# Substitutions in a minibinder against glutamyl-tRNA amidotransferase

The target is glutamyl-tRNA amidotransferase from Coriobacteriia.

Target sequence: MRYDELQDEIKNAMRAKDKPKLSILRQVHGEIKNIEVNERREITDADVDAMFKRLIKQTKETLDGSIKAGNDQERTDTLTAQVAILESYLPKQVSGDELTVLIDEVLAETGASTKKDMGRVMGALTQKTGGNFDKAAAAKELGQKLA

Starting binder sequence: SREELIERIEDIVKDILDEVDNIKDPDIRREIKKVVKRVMSIIKGKNLDEEELEELEDKLFDIMTFVDYARYLSPEFRKRKARKLIDKIEELLD

All structures and substitution effects described here are computed predictions, not measurements.

## Trial 1

Substituting D to E at position 11, D to S at position 15 and Y to F at position 72 leaves the starting binder's predicted affinity essentially unchanged. Binder E11 rests against target K17 without the former salt bridge, and S15 trades a salt bridge with target R26 for a hydrogen bond. F72 still meets target N34, suggesting that the tyrosine hydroxyl is dispensable. The starting design remains the current lead.

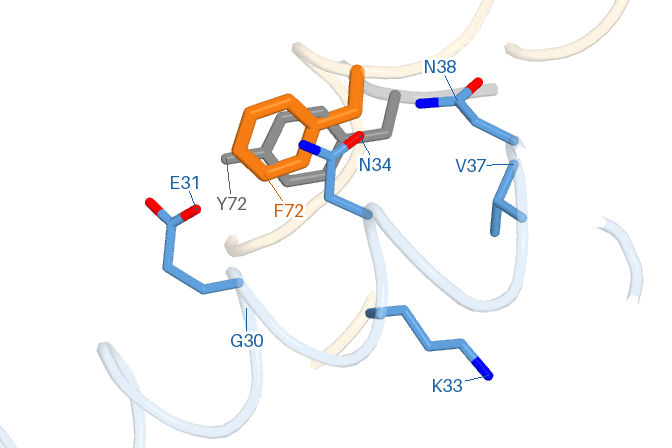
Y to F at position 72, with the old side chain gray, the new one orange and target residues, including K33, N34 and V37, blue. Throughout, dashed lines are the polar contacts of just the one model drawn; the discussion ignores those that don't recur across predictions.

## Trial 2

With E to R at position 7, R to Y at position 8 and I to D at position 12, predicted affinity decreases. Binder Y8 keeps the contact with target R15, but R7 loses the salt bridge to target K17, and D12 only grazes target M14. Placing a carboxylate beside methionine, where isoleucine offered nonpolar packing, is a plausible cost.

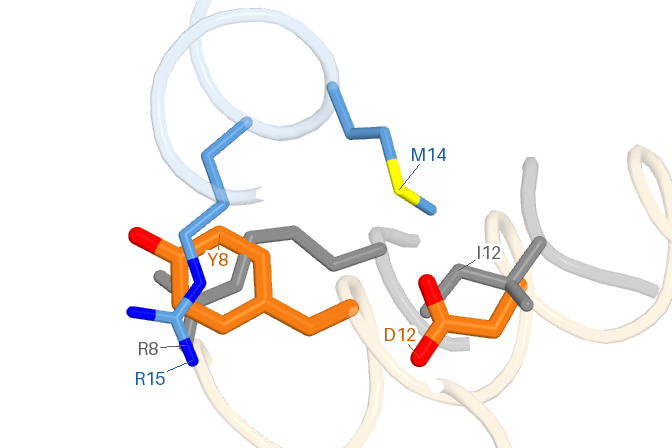
R to Y at position 8 and I to D at position 12, beside target M14 and R15.

## Trial 3

The variant with E to D at position 7, Y to S at position 69 and Y to K at position 72 ranks far lower. It cannot be placed reliably on the target. In the current lead, the two tyrosines lie against target K33 and N34, so removing both rings may leave this end of helix 3 unsupported.

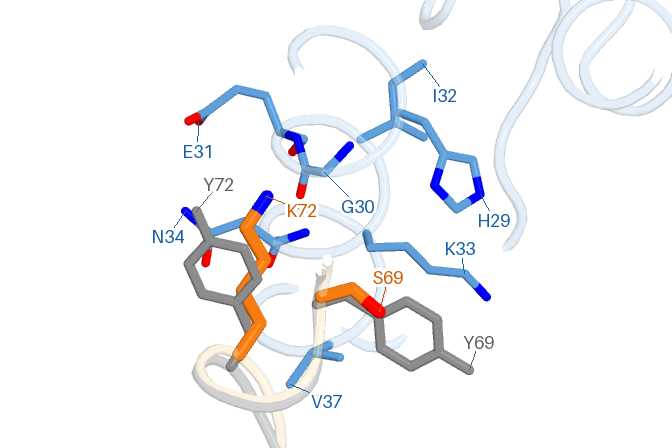
Y to S at position 69 and Y to K at position 72, overlaid on the current lead's pose near target K33 and N34.

## Trial 4

Together, E to S at position 57, F to E at position 61 and T to M at position 65 make little difference to the ranking. The salt bridge to target R15 passes from binder position 57 to E61, while M65 leaves target H29 for Q7, I10, K11 and M14. Gains and losses may cancel, and the substitutions are not retained.

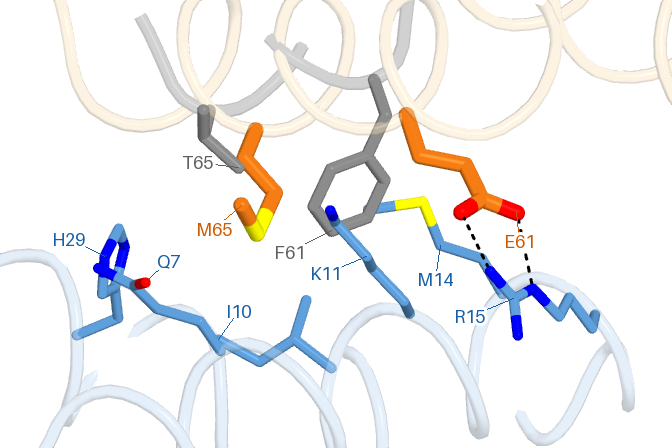
F to E at position 61 and T to M at position 65, with target I10, K11, M14 and R15.

## Trial 5

Predicted affinity holds steady after F to I at position 61, M to V at position 64 and D to N at position 94. Binder I61 contacts target K11 and M14 instead of I10 and K11, V64 preserves contact with target M14 and R26, and position 94 stays unengaged. Smaller hydrophobic side chains appear tolerated, but the current lead stands.

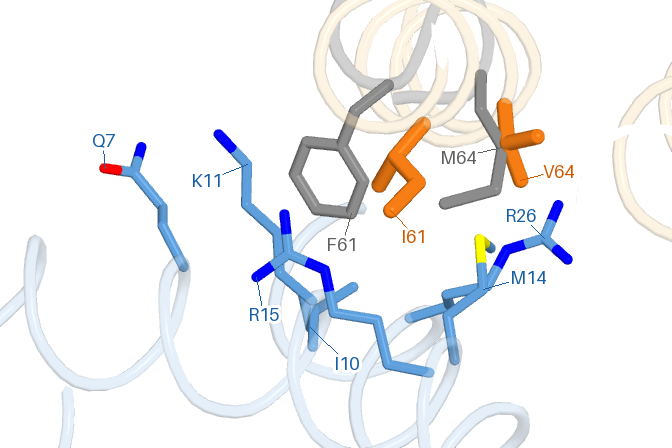
F to I at position 61 and M to V at position 64, with target K11, M14 and R26.

## Trial 6

Combining D to Y at position 15, D to E at position 68 and L to V at position 73 is predicted to destabilize the complex greatly. No dependable binding arrangement emerges. Both original aspartates pair with target R26, whereas binder L73 only brushes target V37, making disruption around the arginine the likelier cause.

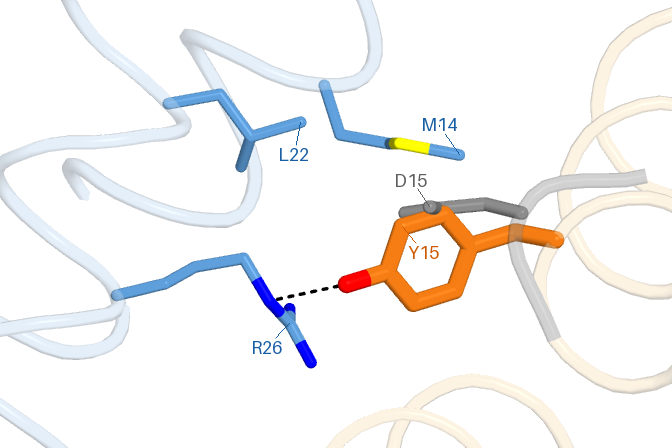
D to Y at position 15, near target M14, L22 and R26.

## Trial 7

A binder carrying E to Q at position 57, F to I at position 61 and Y to H at position 72 is predicted to bind much worse. Its placement is uncertain. Trials 4 and 5 tolerate an uncharged residue 57 and I61, respectively, so suspicion falls on the smaller, more polar ring at 72, where tyrosine meets target N34.

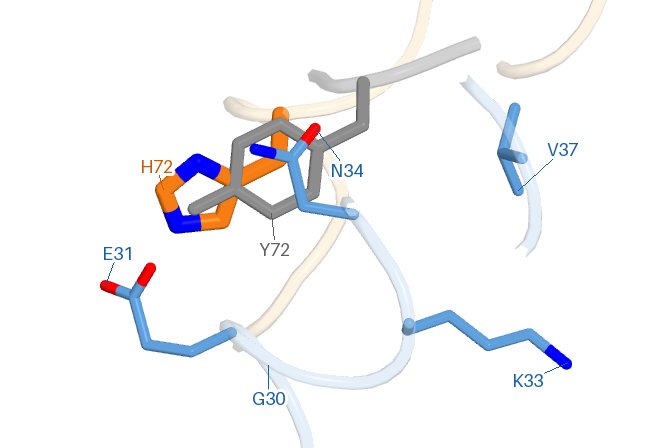
Y to H at position 72, near target K33, N34 and V37.

## Trial 8

With D to K at position 15, F to Y at position 61 and Y to F at position 69, the design ranks lower. The binder adopts another pose: its K15 pairs with target E74, Y61 meets target K19 and P20, and F69 occupies a target patch including I24 and L55. Reversing the charge that faces target R26 may disfavor the original site.

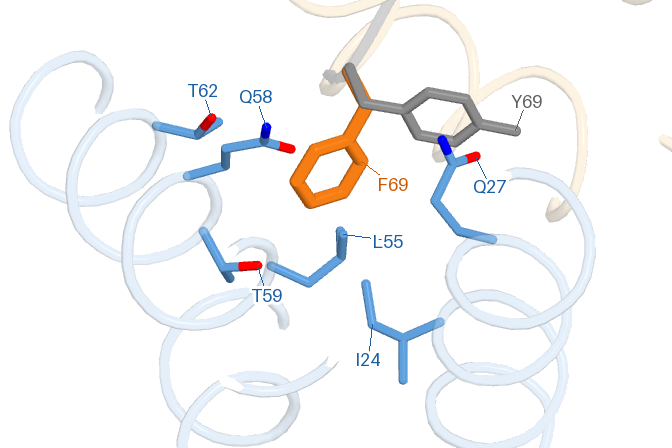
Y to F at position 69, with the old binder overlaid on the new pose near target I24, Q27 and L55.

## Trial 9

Substituting R to Y at position 8, D to N at position 58 and F to V at position 61 increases predicted affinity. Binder Y8 lies against target R15 without arginine's positive charge, plausibly relieving repulsion. N58 replaces the salt bridge to target K11 with a hydrogen bond, and V61 keeps contact with target K11 but not I10. Elsewhere, binder E54 gains salt bridges to target K11 and R15, and binder E19 to target R26. No substitution can be credited alone, and all three enter the current lead.

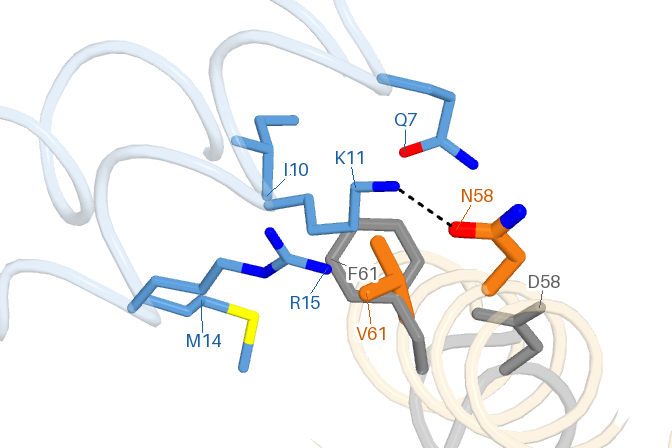
D to N at position 58 and F to V at position 61, with target I10, K11 and R15.

## Trial 10

After E to D at position 57, D to N at position 68 and Y to L at position 69, predicted affinity decreases sharply. The variant has no well-defined placement. Asparagine cannot reproduce the salt bridge from binder D68 to target R26, and leucine may cover target H29 and K33 less well than tyrosine.

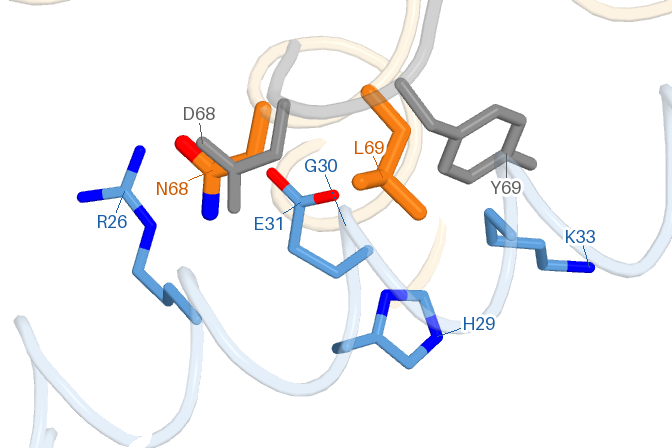
D to N at position 68 and Y to L at position 69, overlaid on the current lead's pose near target R26, H29 and K33.

## Trial 11

The combination of D to W at position 11, E to Y at position 54 and E to W at position 57 ranks far lower. Bulky aromatics replace acids that pair with target K17, K11 and R15. The new contacts cannot be assigned reliably, but lost charge complementarity is a likely explanation.

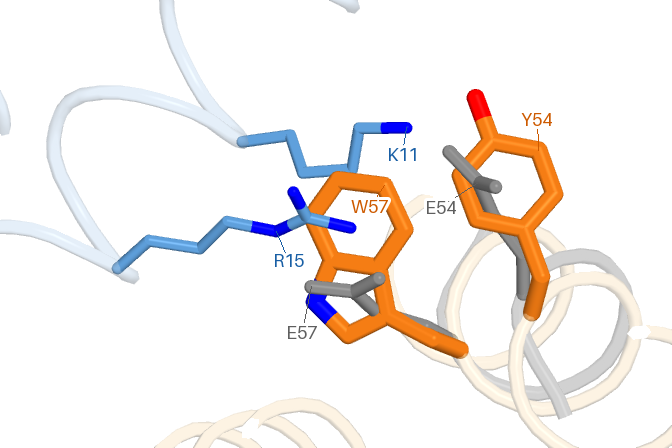
E to Y at position 54 and E to W at position 57, overlaid on the current lead's pose beside target K11 and R15.

## Trial 12

Introducing E to W at position 19, V to W at position 61 and D to W at position 68 is predicted to destabilize the complex severely. The binding geometry is unresolved. Two acidic partners of target R26 disappear, and tryptophan may be too large for valine's place against target K11.

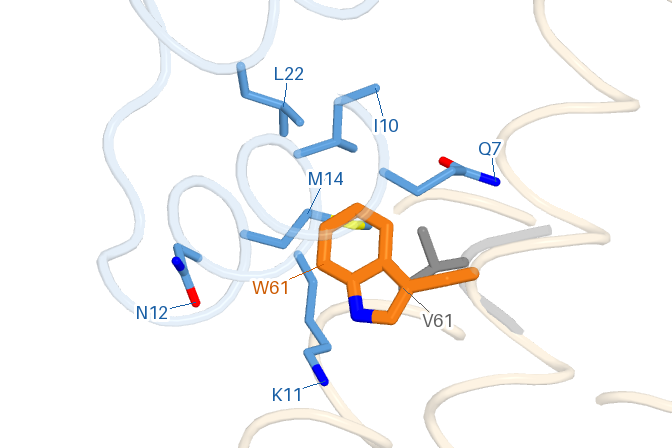
V to W at position 61, overlaid on the current lead's pose near target I10, K11 and M14.

## Trial 13

With L to D at position 5, E to K at position 54 and D to E at position 62, the design is predicted to bind worse. Binder D5 gains a salt bridge to target R15, but K54 loses those to target K11 and R15, and E62 makes no lasting contact. A lysine near this basic patch may cost more than the new pairing returns.

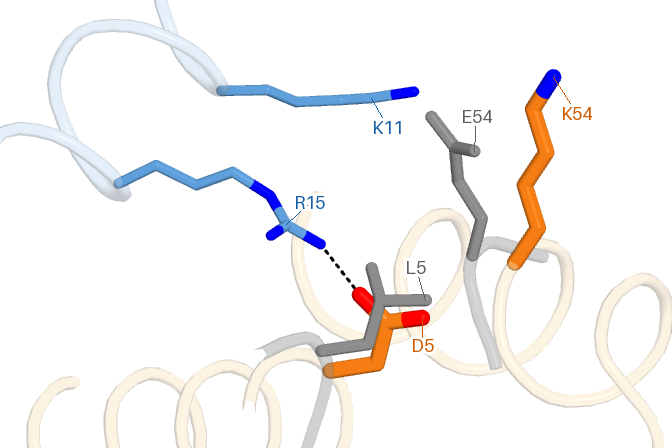
L to D at position 5 and E to K at position 54, with target K11 and R15.

## Trial 14

Predicted affinity scarcely moves with D to Q at position 15, E to M at position 54 and R to L at position 71. Binder Q15 draws closer to target M14 and hydrogen-bonds to its backbone, perhaps offsetting the salt bridges lost at position 54. Position 71 stays unengaged, and the current lead is kept.

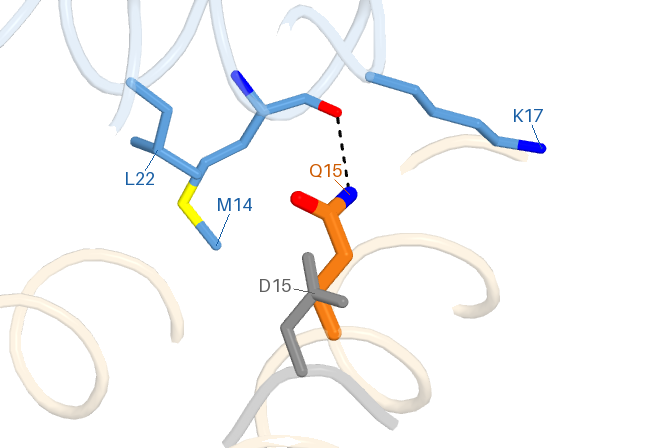
D to Q at position 15, near target M14, K17 and L22.

## Trial 15

Substituting V to E at position 61, M to F at position 64 and Y to H at position 72 greatly decreases predicted affinity. The pose shifts: binder E61 pairs with target R26, F64 lacks methionine's contact with target M14, and binder E54 loses its salt bridges. H72 still reaches target N34, yet histidine again accompanies a steep decline.

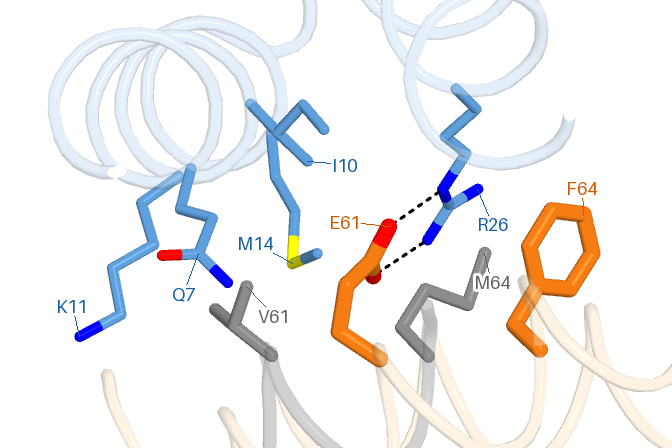
V to E at position 61 and M to F at position 64, with target I10, M14 and R26.

## Trial 16

The design with E to W at position 19, V to Q at position 61 and Y to N at position 72 ranks much lower. In a shifted pose, binder W19 loses the salt bridge to target R26 and Q61 only skims the surface. N72 stays against target N34, but may be too small to brace the helix as tyrosine does.

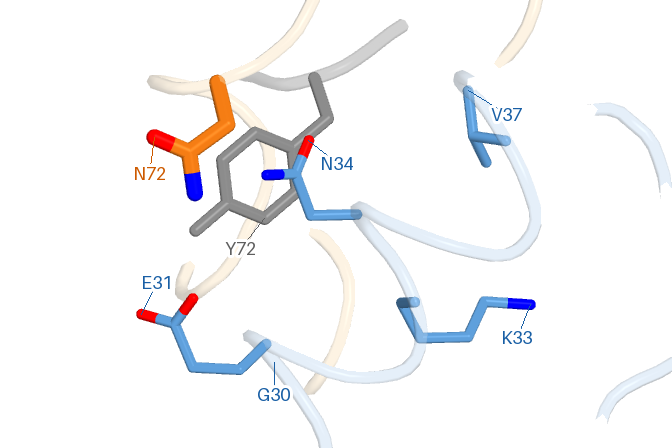
Y to N at position 72, near target K33, N34 and V37.

## Trial 17

With V to I at position 61, D to L at position 68 and Y to F at position 69, the variant is predicted to bind far worse. It sits differently, with binder I61 against target M14 and R15, L68 against target H29, and F69 against target Q7, I10 and H29. Losing the salt bridge from binder D68 to target R26 may permit this rearrangement.

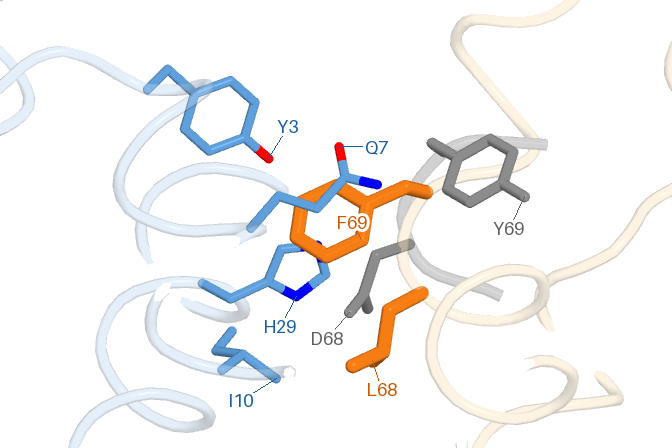
D to L at position 68 and Y to F at position 69, with the old binder overlaid on the new pose near target Q7, I10 and H29.

## Trial 18

Together, E to D at position 7, E to S at position 19 and T to L at position 65 are predicted to stabilize the complex. Binder L65 keeps threonine's contacts with target I10 and H29 and adds target Q7. S19 gives up the salt bridge to target R26 while binder D15 regains one, and position 7 remains unengaged. Fuller nonpolar packing by leucine may explain the gain, although its effect is not isolated and binder M64 and D68 each lose some packing. All three substitutions are carried forward.

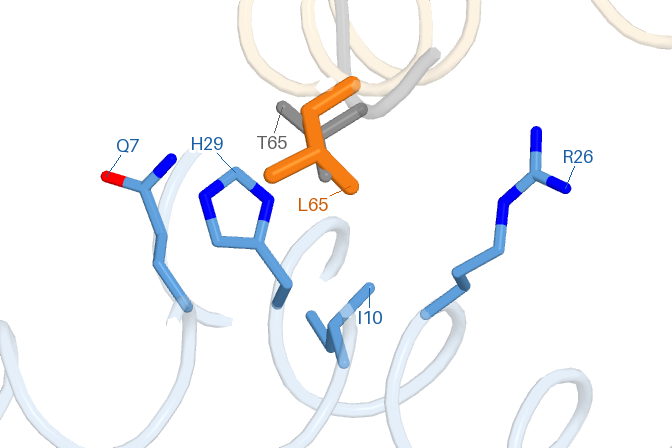
T to L at position 65, with target Q7, I10, R26 and H29.

## Final design and target preferences

The best design combines the substitutions of trials 9 and 18. It ranks far higher than the starting binder, and its interface is predicted with confidence.

Final binder sequence: SREELIDYIEDIVKDILDSVDNIKDPDIRREIKKVVKRVMSIIKGKNLDEEELEELENKLVDIMLFVDYARYLSPEFRKRKARKLIDKIEELLD

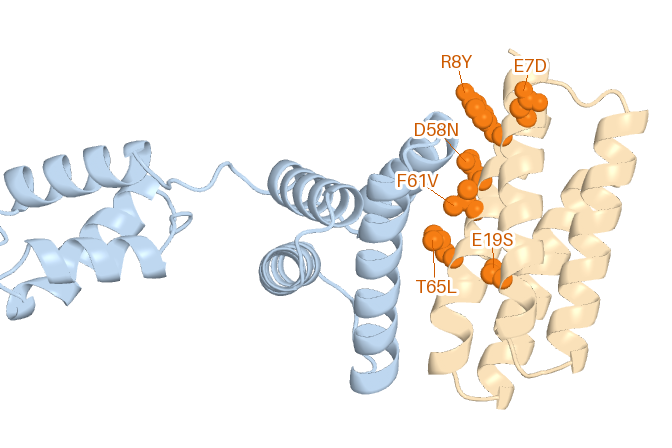
The final complex, with the target pale blue, the binder pale orange and side chains that differ from the start shown as orange spheres.

The predictions favor acidic side chains facing the target's basic residues: binder D11 opposite target K17, E54 and E57 opposite target K11 and R15, and D15 and D68 opposite target R26. Some of these charges can be lost when other contacts form, but every variant lacking D68 ranks far lower. Neutral partners also fit, with binder Y8 against target R15 and N58 hydrogen-bonded to target K11.

Between the charges, the predictions favor modestly sized hydrophobic residues: binder I12 on target M14, V61 on target K11, M64 on target R26, and L65 across target Q7, I10 and H29. Farther along helix 3, they favor Y69 against target H29 and K33, and tyrosine or phenylalanine at position 72 against target N34.

Because every trial combines substitutions, preferences at single positions remain inferences. Within that limit, the predictions argue against lysine at binder positions 15 and 54, a charge at 12, multiple bulky aromatics in place of interface acids, replacement of D68 or Y69, and histidine, asparagine or lysine at 72.